Edits to a nanobody against a DPANN nucleotidyl transferase domain protein

The target was a polymerase nucleotidyl transferase domain-containing protein from the DPANN group, possibly just one domain of it: MGWREDLDRFRGLVEKEYSPEKIILFGSRARGDEFTDSDVDLLIVSEKFENMSFRERMIKMQFLWEGDELLEALCYTPDEFEKKKRQFGIVKKGVEEGIAI

The starting binder was a 123-residue nanobody: QVQLVESGGGLVQAGGSLRLSCAASGRLSSNYIMGWFRQAPGKERESVAAIYWDGDITHYADSVKGRFTISRDNSKNTVYLQMNSLKPEDTAVYYCAAKTIPRSSSSRQYDYWGQGTQVTVSS

In silico complex, binder last:
């Protein structure tokens, strides 16, 4: 099963459970320069992350991930996302280089 | 290395209850998720419920919310699925599975799977 199929399955589960405003693929798999063992890097934005810690959000995403690849999912509420995308760092870079999916 | 053994499946009438158990041999620590999946004939395997080993964080499929409860026994490396108000559509082979979560935000697919236990709900 290819990583794009794993991602499509995951995206469907996330959309069903979290109704995300936005899912952005970033990192090497968005650029197309990934190695076989590269992470699948995602930004996920949902109001349903309100009242969850970052750790809980990560664990909740790992419940849904069934692919062979390592998933790194950075999960934010819309308010958190707006703040983070203005700061220098991985979120801003992910917004600039990433692909909405 | 971890080995998972399911028990508790069987035949039950609609509206009834069953409790599935999954005993893990070997060491499971705070960096594991354990979960239940099910597969009915001709259908894809689907996640039913999952629990983070040390943090009491859980997840349920919409189709089972309010009817099924996942829990664990700290002293025995055992995870349970209490299934209440069973419906014929819950008929499936139920699999226990576990995966590691590294201290980072990354993890792989479920690393360990049990052999499965049949649950049949008659109307």
């Amino acid at each position: 099963m290819g990583w794009r199929e794993d991602l499509d399955r995951f995206r469907g589960l996330v959309e069903k459970e979290y109704s995300p405003e936005k899912i952005i693929l970033f990192g090497s798999r968005a650029r197309g320069d990934e190695f076989t063992d590269s992470d699948v890097d995602l930004l996920i934005v949902s109001e349903k992350f309100e009242n969850m810690s970052f750790r809980e959000r990560m664990i909740k995403m790992q419940f849904l991930w069934e692919g062979d690849e390592l998933l790194e999912a950075l999960c934010y509420t819309p308010d958190e996302f707006e703040k983070k995308k203005r700061q220098f760092g991985i979120v801003k870079k992910g917004v600039e280089e990433g692909i909405a999916i | 290395q971890v080995q998972l053994v399911e028990s508790g499946g069987g035949l039950v009438q609609a509206g009834g209850s069953l409790r599935l158990s999954c005993a893990a041999s070997g060491r499971l620590s705070s960096n594991y998720i354990m979960g239940w999946f099910r597969q009915a004939p001709g259908k894809e395997r689907e996640s039913v419920a999952a629990i983070y080993w040390d943090g009491d964080i859980t997840h349920y499929a919409d189709s089972v919310k309010g009817r099924f409860t996942i829990s664990r026994d700290n002293s025995k490396n055992t995870v349970y699925l209490q299934m209440n108000s069973l419906k014929p559509e819950d008929t499936a082979v139920y699999y226990c599975a576990a995966k590691t979560i590294p201290r980072s935000s990354s993890s792989r697919q479920y690393d360990y799977w049990g052999q499965g236990t049949q649950v049949t709900v008659s109307s």

The site centred on the target helix bearing Arg55, Glu56, Ile59, Lys60, Gln62 and Phe63, followed by an acidic loop from Trp65 to Leu70. The binder's Ile33, Ala50, Tyr52, Ile57, His59 and Ile101 lay against the helix, and its Lys99 hydrogen-bonded to the backbone of target Gln62 and Trp65. Numbering is sequential along each chain, without an antibody scheme. All structures, and all verdicts on whether binding rose, fell or held, were computed rather than measured.

Mutant 1. Ser105→Met with Arg108→Tyr, both in CDR3, ranked about level with the starting design, which remained the baseline. Ser105 had made no steady contact, and Arg108 had only grazed target Asp68, so there may have been little to lose. The mutant could not be placed reliably, leaving the new side chains' contacts unknown.

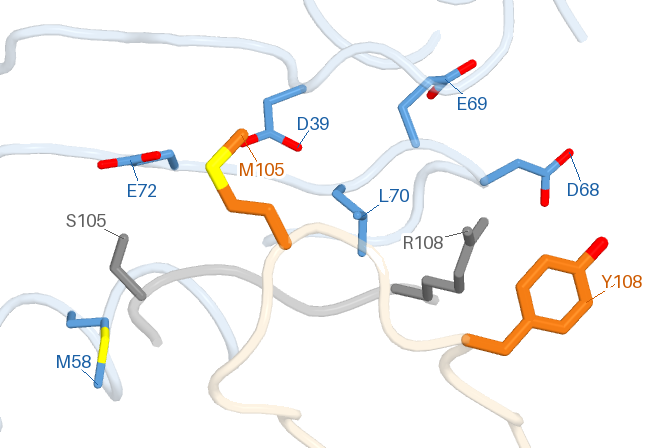
Ser105→Met and Arg108→Tyr are laid onto the earlier pose near target Asp39, Met58, Asp68 and Leu70, with old side chains gray, new ones orange and target residues blue. These views use one predicted model apiece and draw its polar contacts as dashes; the text goes by what most predictions agree on, which may be fewer bonds.

Mutant 2. Ile57→Gly with Ser105→Thr was expected to be a weaker binder. Ile57, in CDR2, had rested against target Glu56, Ile59, Lys60 and Phe63, whereas Ser105 had no regular partner. No dependable pose emerged. Removing a well-packed hydrophobic side chain seemed the likelier cause, though the edits were not separated.

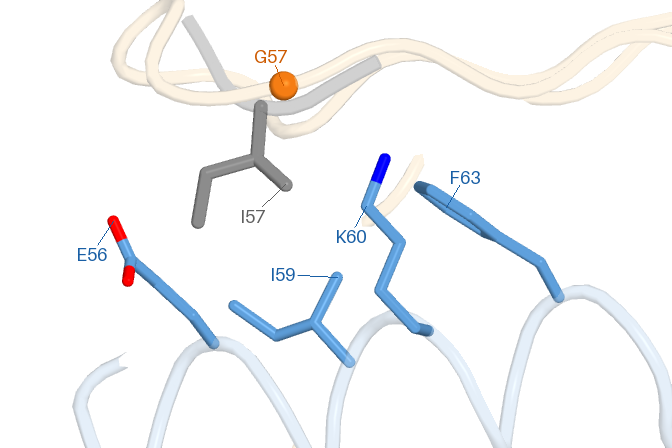
Ile57→Gly is shown with target Glu56, Ile59, Lys60 and Phe63.

Mutant 3. Thr100→Asn with Gln109→Arg was predicted to boost binding, and became the baseline. Position 100 made no steady contact either way. Gln109 had brushed target Glu66 and Gly67, and the arginine just reached Asp68. A positive charge beside this acidic loop made chemical sense, but such faint contacts did not establish the cause.

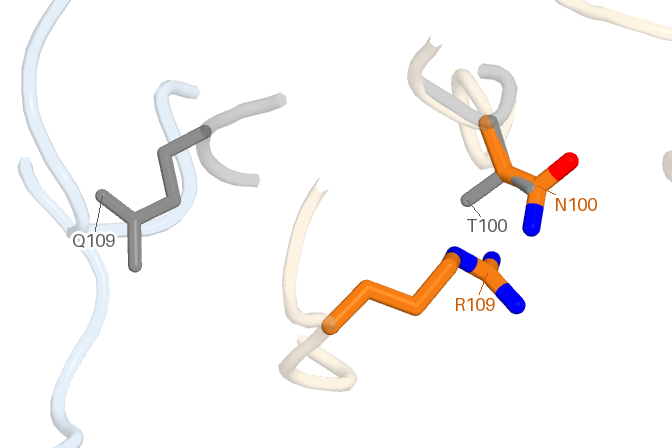
Gln109→Arg and Thr100→Asn are shown with the old binder laid onto the new pose and no target residue near enough to draw.

Mutant 4. Tyr52→Ile with Arg108→Lys left predicted affinity essentially unchanged, and the baseline stood. Isoleucine lay against target Ile59 as the tyrosine had, while lysine settled onto target Leu70, which the arginine had only skimmed. Keeping a hydrophobic surface at 52 and a long, positive side chain at 108 plausibly explained the tolerance.

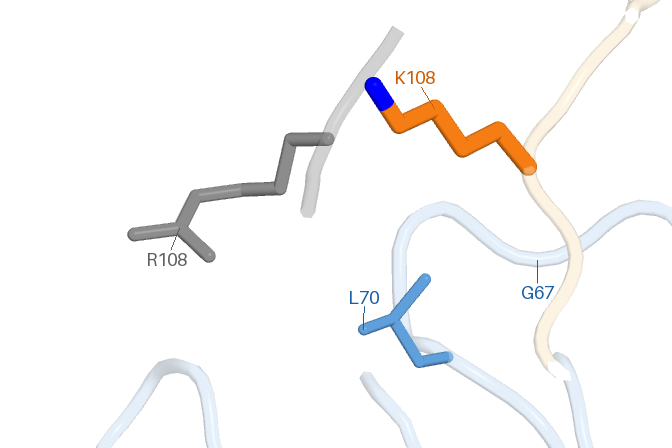
Arg108→Lys is shown near target Gly67 and Leu70, with the old binder laid onto the new pose.

Mutant 5. Ile33→Met with His59→Leu ranked far lower than the baseline. The binder's Ile33 had contacted target Gln62 and Phe63, and its His59 had also leaned on Phe63. The mutant's pose was uncertain. Both replacements were hydrophobic, which suggested that shape mattered around this phenylalanine, although either edit could have been responsible.

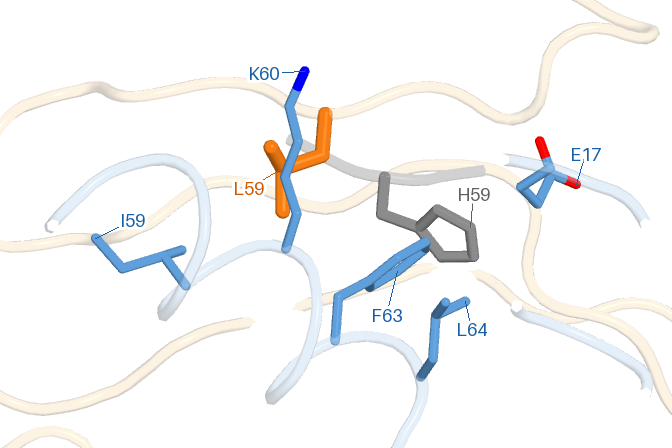
His59→Leu is shown with target Glu17, Ile59, Lys60, Phe63 and Leu64.

Mutant 6. Tyr52→Arg with Arg108→Trp was expected to reduce affinity sharply. Tyr52 had covered target Ile59, and Arg108 had lightly touched Leu70; neither replacement could be located with confidence. Arginine may have been a poor match for a hydrophobic spot near target Arg55, and tryptophan added bulk while removing a positive charge near the acidic loop.

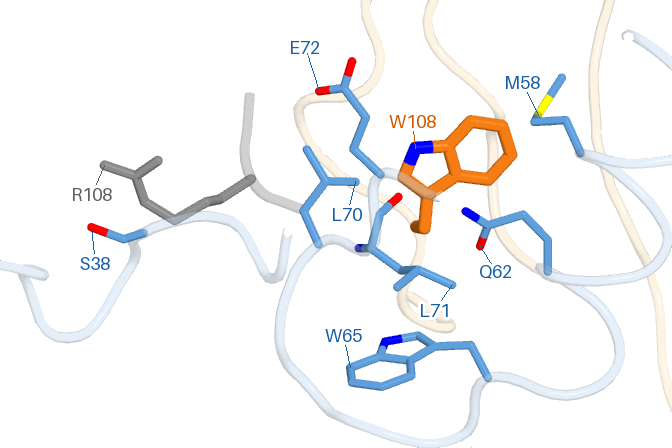
Arg108→Trp is laid onto the earlier pose among target Met58, Gln62, Trp65, Leu70, Leu71 and Glu72.

Mutant 7. For His59→Ile with Arg108→Trp, the prediction was diminished binding. Again the model gave no trustworthy pose. The histidine's flat ring had lain against target Phe63, a fit that branched isoleucine might not reproduce. However, Trp108 had also been present in the previous, weaker mutant, so the blame could not be assigned.

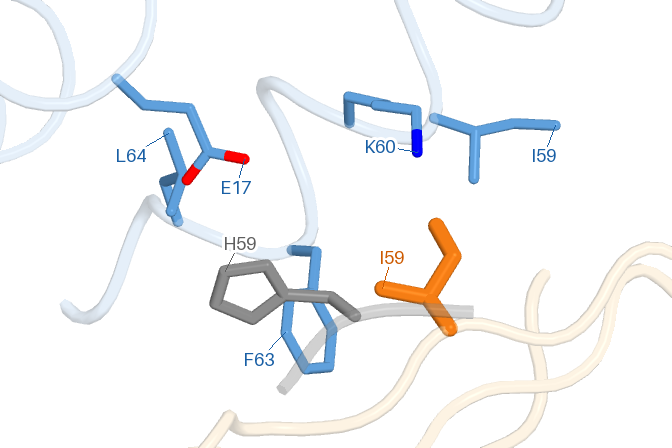
His59→Ile is shown with target Glu17, Ile59, Lys60, Phe63 and Leu64.

Mutant 8. Leu28→Ile with Ser105→Ala was expected to enhance affinity and was carried forward as the baseline. Position 28, in CDR1, had no steady contact before or after. Ser105 had been loosely near target Asp39, Leu70 and Glu72, whereas Ala105 nestled against Met58 and hydrogen-bonded through its backbone to Gln62. The binder's Tyr52 also regained a hydrogen bond to target Arg55 seen in the starting design. A small nonpolar side chain may have let CDR3 seat better, though the alanine was never tested alone.

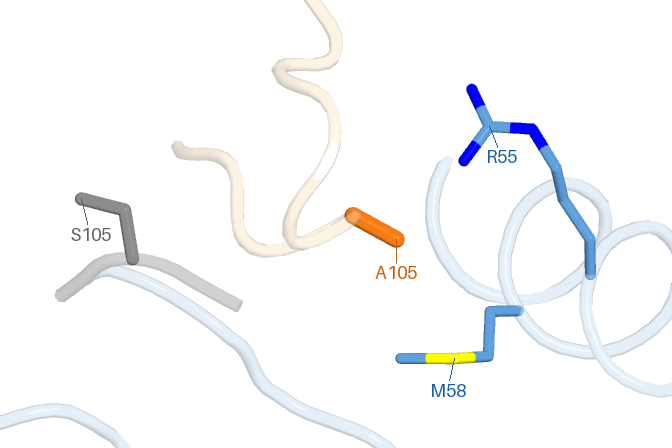
Ser105→Ala is shown with target Arg55 and Met58, the old binder laid onto the new pose.

Mutant 9. Ser106→Pro ranked lower. The proline packed against target Leu70 and Leu71, which the serine had scarcely reached. But the binder's Ala105 lost its contacts with Met58 and Gln62, and Arg109 came off Glu66. Proline restricts the backbone, so the local gain probably came at the expense of the neighbouring loop's fit.

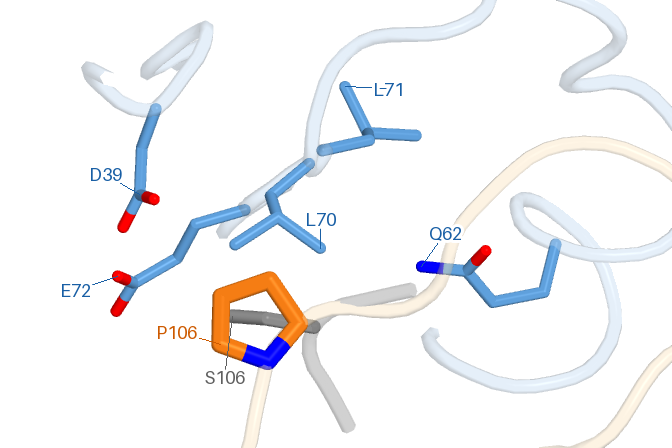
Ser106→Pro is shown with target Asp39, Gln62, Leu70, Leu71 and Glu72.

Mutant 10. Arg109→Glu with Tyr110→Val was predicted to be a much weaker binder. In this baseline, Arg109 lay along target Glu66 and Asp68, formed a salt bridge with Asp68 and shared a backbone hydrogen bond with Gly67, while Tyr110 grazed Phe63. Neither new residue held a steady contact. The pose shifted, loosening the binder's Lys99 from Gln62 and Ala105 from Met58. Repulsion between glutamate and the acidic loop was a likely contributor.

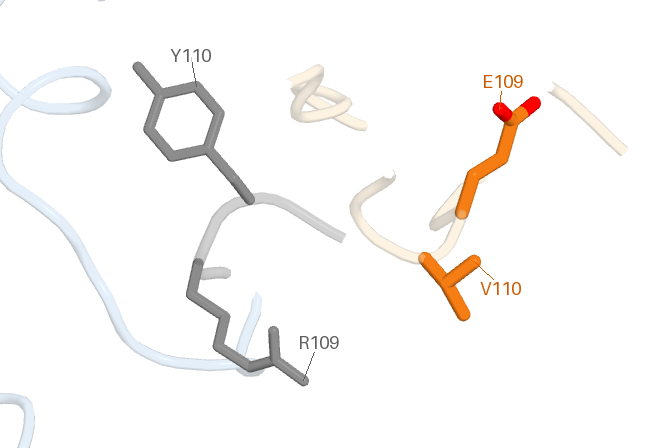
Arg109→Glu and Tyr110→Val are shown with the old binder laid onto the new pose and no target residue within drawing range.

Mutant 11. Ile51→Leu, in CDR2, was expected to reduce affinity. Both isomers made only glancing contact with target Phe63, so direct contacts did not explain the drop. Elsewhere, the binder's Lys99 lost a hydrogen bond to Gln62 and Arg109 no longer rested on Glu66, hinting at an indirect effect on how the loops sat.

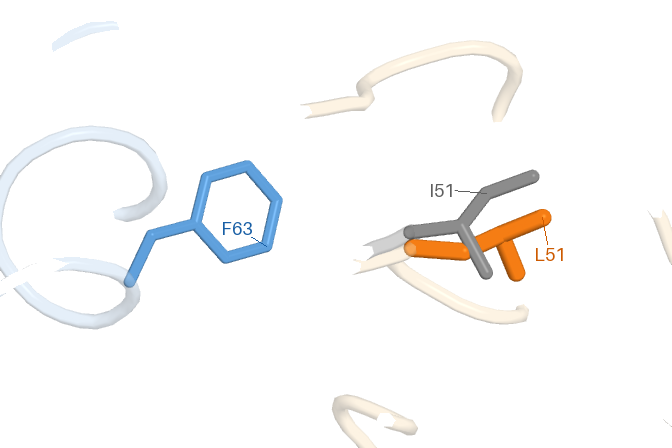
Ile51→Leu is shown beside target Phe63.

Mutant 12. With Arg109→Asn and Asp111→Gly, the design ranked lower than the baseline. Short, neutral asparagine only brushed target Gln62 and Asp68, giving up the arginine's salt bridge and packing, while position 111 stayed out of steady contact. The binder's Ala105 lost its hold on Met58 and Gln62, and Ser107 lost a backbone hydrogen bond with Leu71. This fitted a role for Arg109 in anchoring CDR3, though the glycine might also have loosened it.

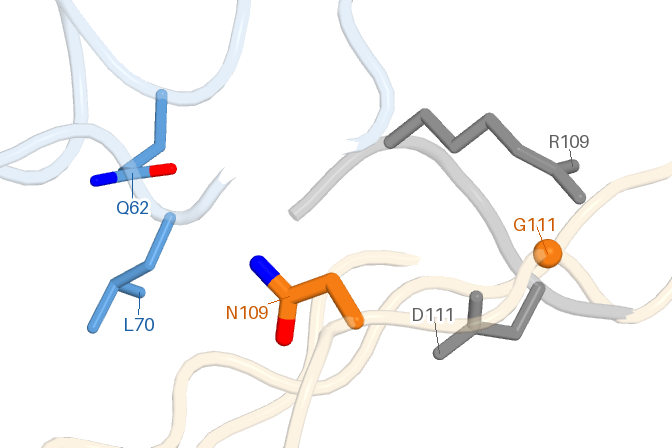
Arg109→Asn and Asp111→Gly are shown near target Gln62 and Leu70, with the old binder laid onto the new pose.

Mutant 13. Ile57→Val with His59→Ile was predicted to diminish binding greatly. Ile57 had spanned target Glu56, Ile59, Lys60 and Phe63, and His59 had met Phe63 and Leu64. The mutant found no convincing pose. Valine is only one carbon smaller than isoleucine, but shortening this side chain while reshaping its neighbour may have spoiled the fit around Phe63.

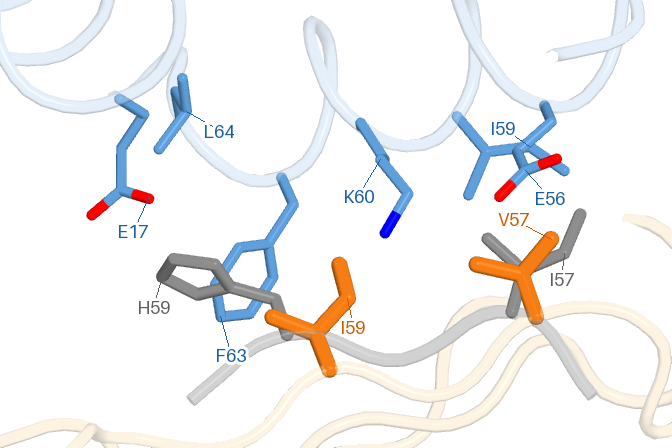
Ile57→Val and His59→Ile are shown with target Glu17, Glu56, Ile59, Lys60, Phe63 and Leu64.

Mutant 14. Lys99→Leu alone ranked far lower. The lysine had hydrogen-bonded to the backbone of target Gln62 and Trp65 and also engaged the Gln62 side chain, whereas leucine made no steady contact. The pose moved, and the binder's Ile33 and Ala105 lost contacts too. Arg109 picked up hydrogen bonds to the backbone of target Phe63 and Trp65, evidently without compensating. Carbonyls at a helix end suit an ammonium group, which a hydrocarbon cannot replace.

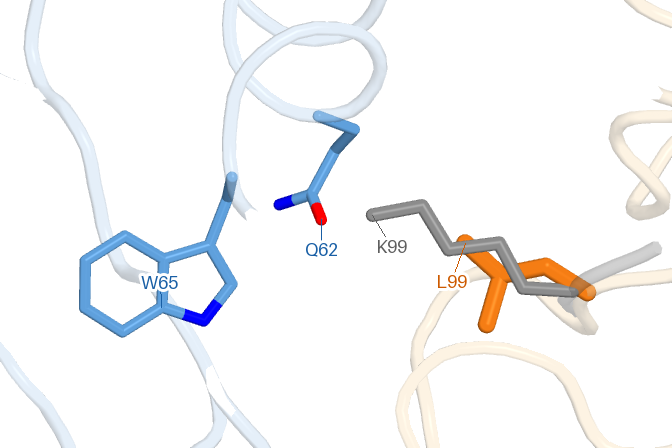
Lys99→Leu is shown with target Gln62 and Trp65.

Mutant 15. Pro102→Asp was expected to be a much stronger binder, and took over as the baseline. The proline had only skimmed target Arg55, and the aspartate had no steady partner, so the benefit appeared indirect. In a shifted pose, the binder's Arg103 lay against target Leu70 and formed a salt bridge with Glu72, while Tyr52 reached Phe63. Tyr52 gave up its hydrogen bond to Arg55, and Lys99 released the Gln62 side chain but kept its bonds to the backbone. Removing the proline may have freed CDR3 to adopt a better shape.

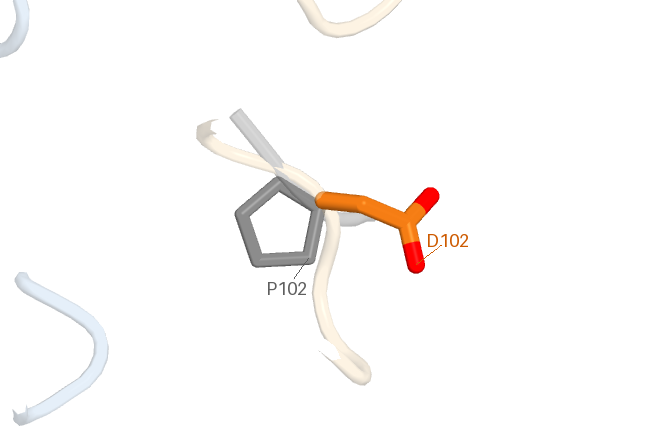
Pro102→Asp is shown with the old binder laid onto the new pose and no target residue close enough to include.

Mutant 16. Arg109→Gly was predicted to cut affinity steeply. The arginine now formed salt bridges with target Asp6 and Asp68 and lay against Glu66 and Gly67, whereas glycine merely grazed Gly67. The binder's Arg108 lost its hydrogen bonds to the Gly67 and Asp68 backbone, and Arg103 left Leu70. This single edit isolated the importance of Arg109, which seemed to hold its neighbours in place too.

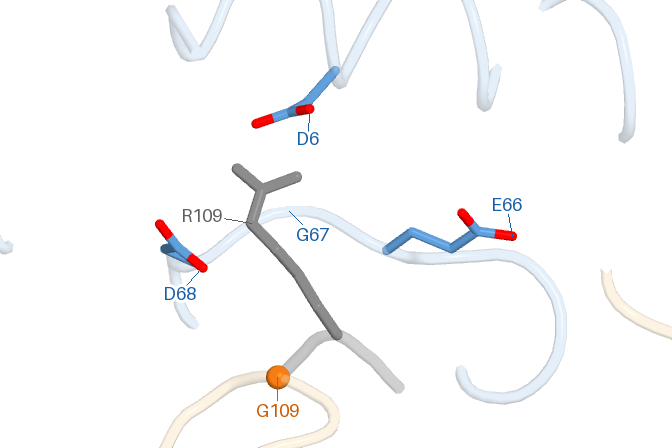
Arg109→Gly is shown with target Asp6, Glu66, Gly67 and Asp68.

Mutant 17. Tyr52→His with Ser107→Phe ranked far below the baseline. The smaller, more polar histidine kept the contact with target Ile59 but not Phe63. Ser107 had been lightly touching Gly67 and Asp68, and phenylalanine found no steady partner. The binder's Arg108 again lost its hydrogen bonds to that loop, and Arg109 its salt bridge with Asp6. Thinner packing on the helix, a disturbed CDR3, or both could have accounted for the loss.

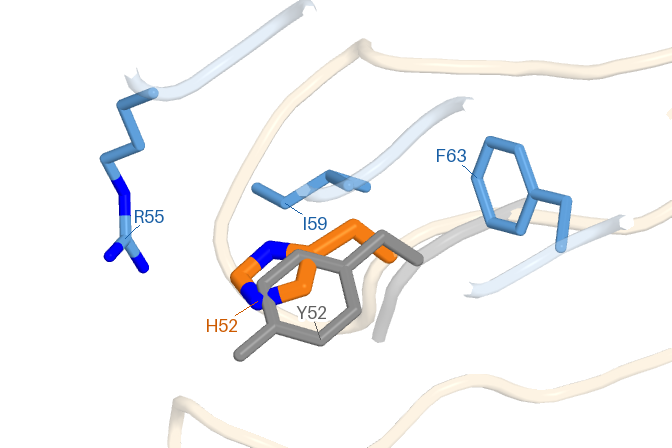
Tyr52→His is shown with target Arg55, Ile59 and Phe63.

The best design overall was mutant 15, carrying Leu28→Ile, Thr100→Asn, Pro102→Asp, Ser105→Ala and Gln109→Arg. It ranked far higher than the start, and its interface was modelled with confidence.

Its sequence was: QVQLVESGGGLVQAGGSLRLSCAASGRISSNYIMGWFRQAPGKERESVAAIYWDGDITHYADSVKGRFTISRDNSKNTVYLQMNSLKPEDTAVYYCAAKNIDRSASSRRYDYWGQGTQVTVSS

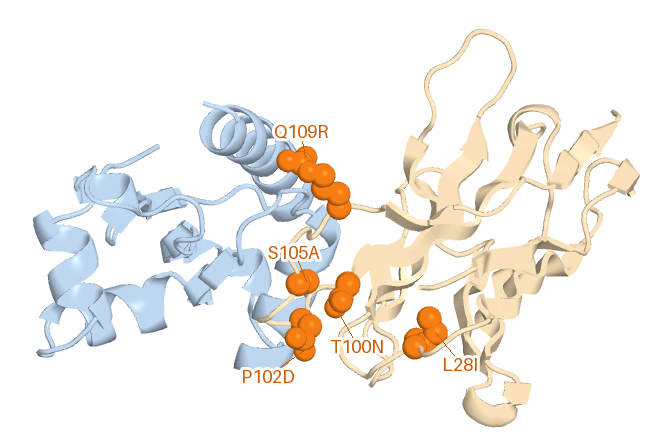
The final complex is shown with the target pale blue, the binder pale orange and side chains that differ from the start as orange spheres.

Against the target helix, the predictions favored a closely shaped, largely hydrophobic surface around Ile59 and Phe63, supplied by the binder's Ile33, Ala50, Tyr52, Ile57 and His59. Every mutant that shrank Ile57 or made His59 aliphatic ranked lower, though always with a second edit present. Position 52 tolerated isoleucine, while mutants bearing arginine or histidine there fared badly.

From the helix end through the acidic loop, the predictions favored long, positive side chains on the binder. The clearest cases were Lys99, bonding to the backbone of target Gln62 and Trp65, and Arg109, pairing with Asp6 and Asp68. Arg103 added a salt bridge to Glu72, and Arg108 ran along the loop, where lysine had been tolerated in an earlier baseline.

Within CDR3, they favored aspartate over proline at 102 and, less certainly, alanine at 105. They argued against leucine at 99, against short or acidic residues at 109, and against proline at 106 or leucine at 51. Bulky aromatics at 107 or 108 never appeared in a mutant that ranked higher.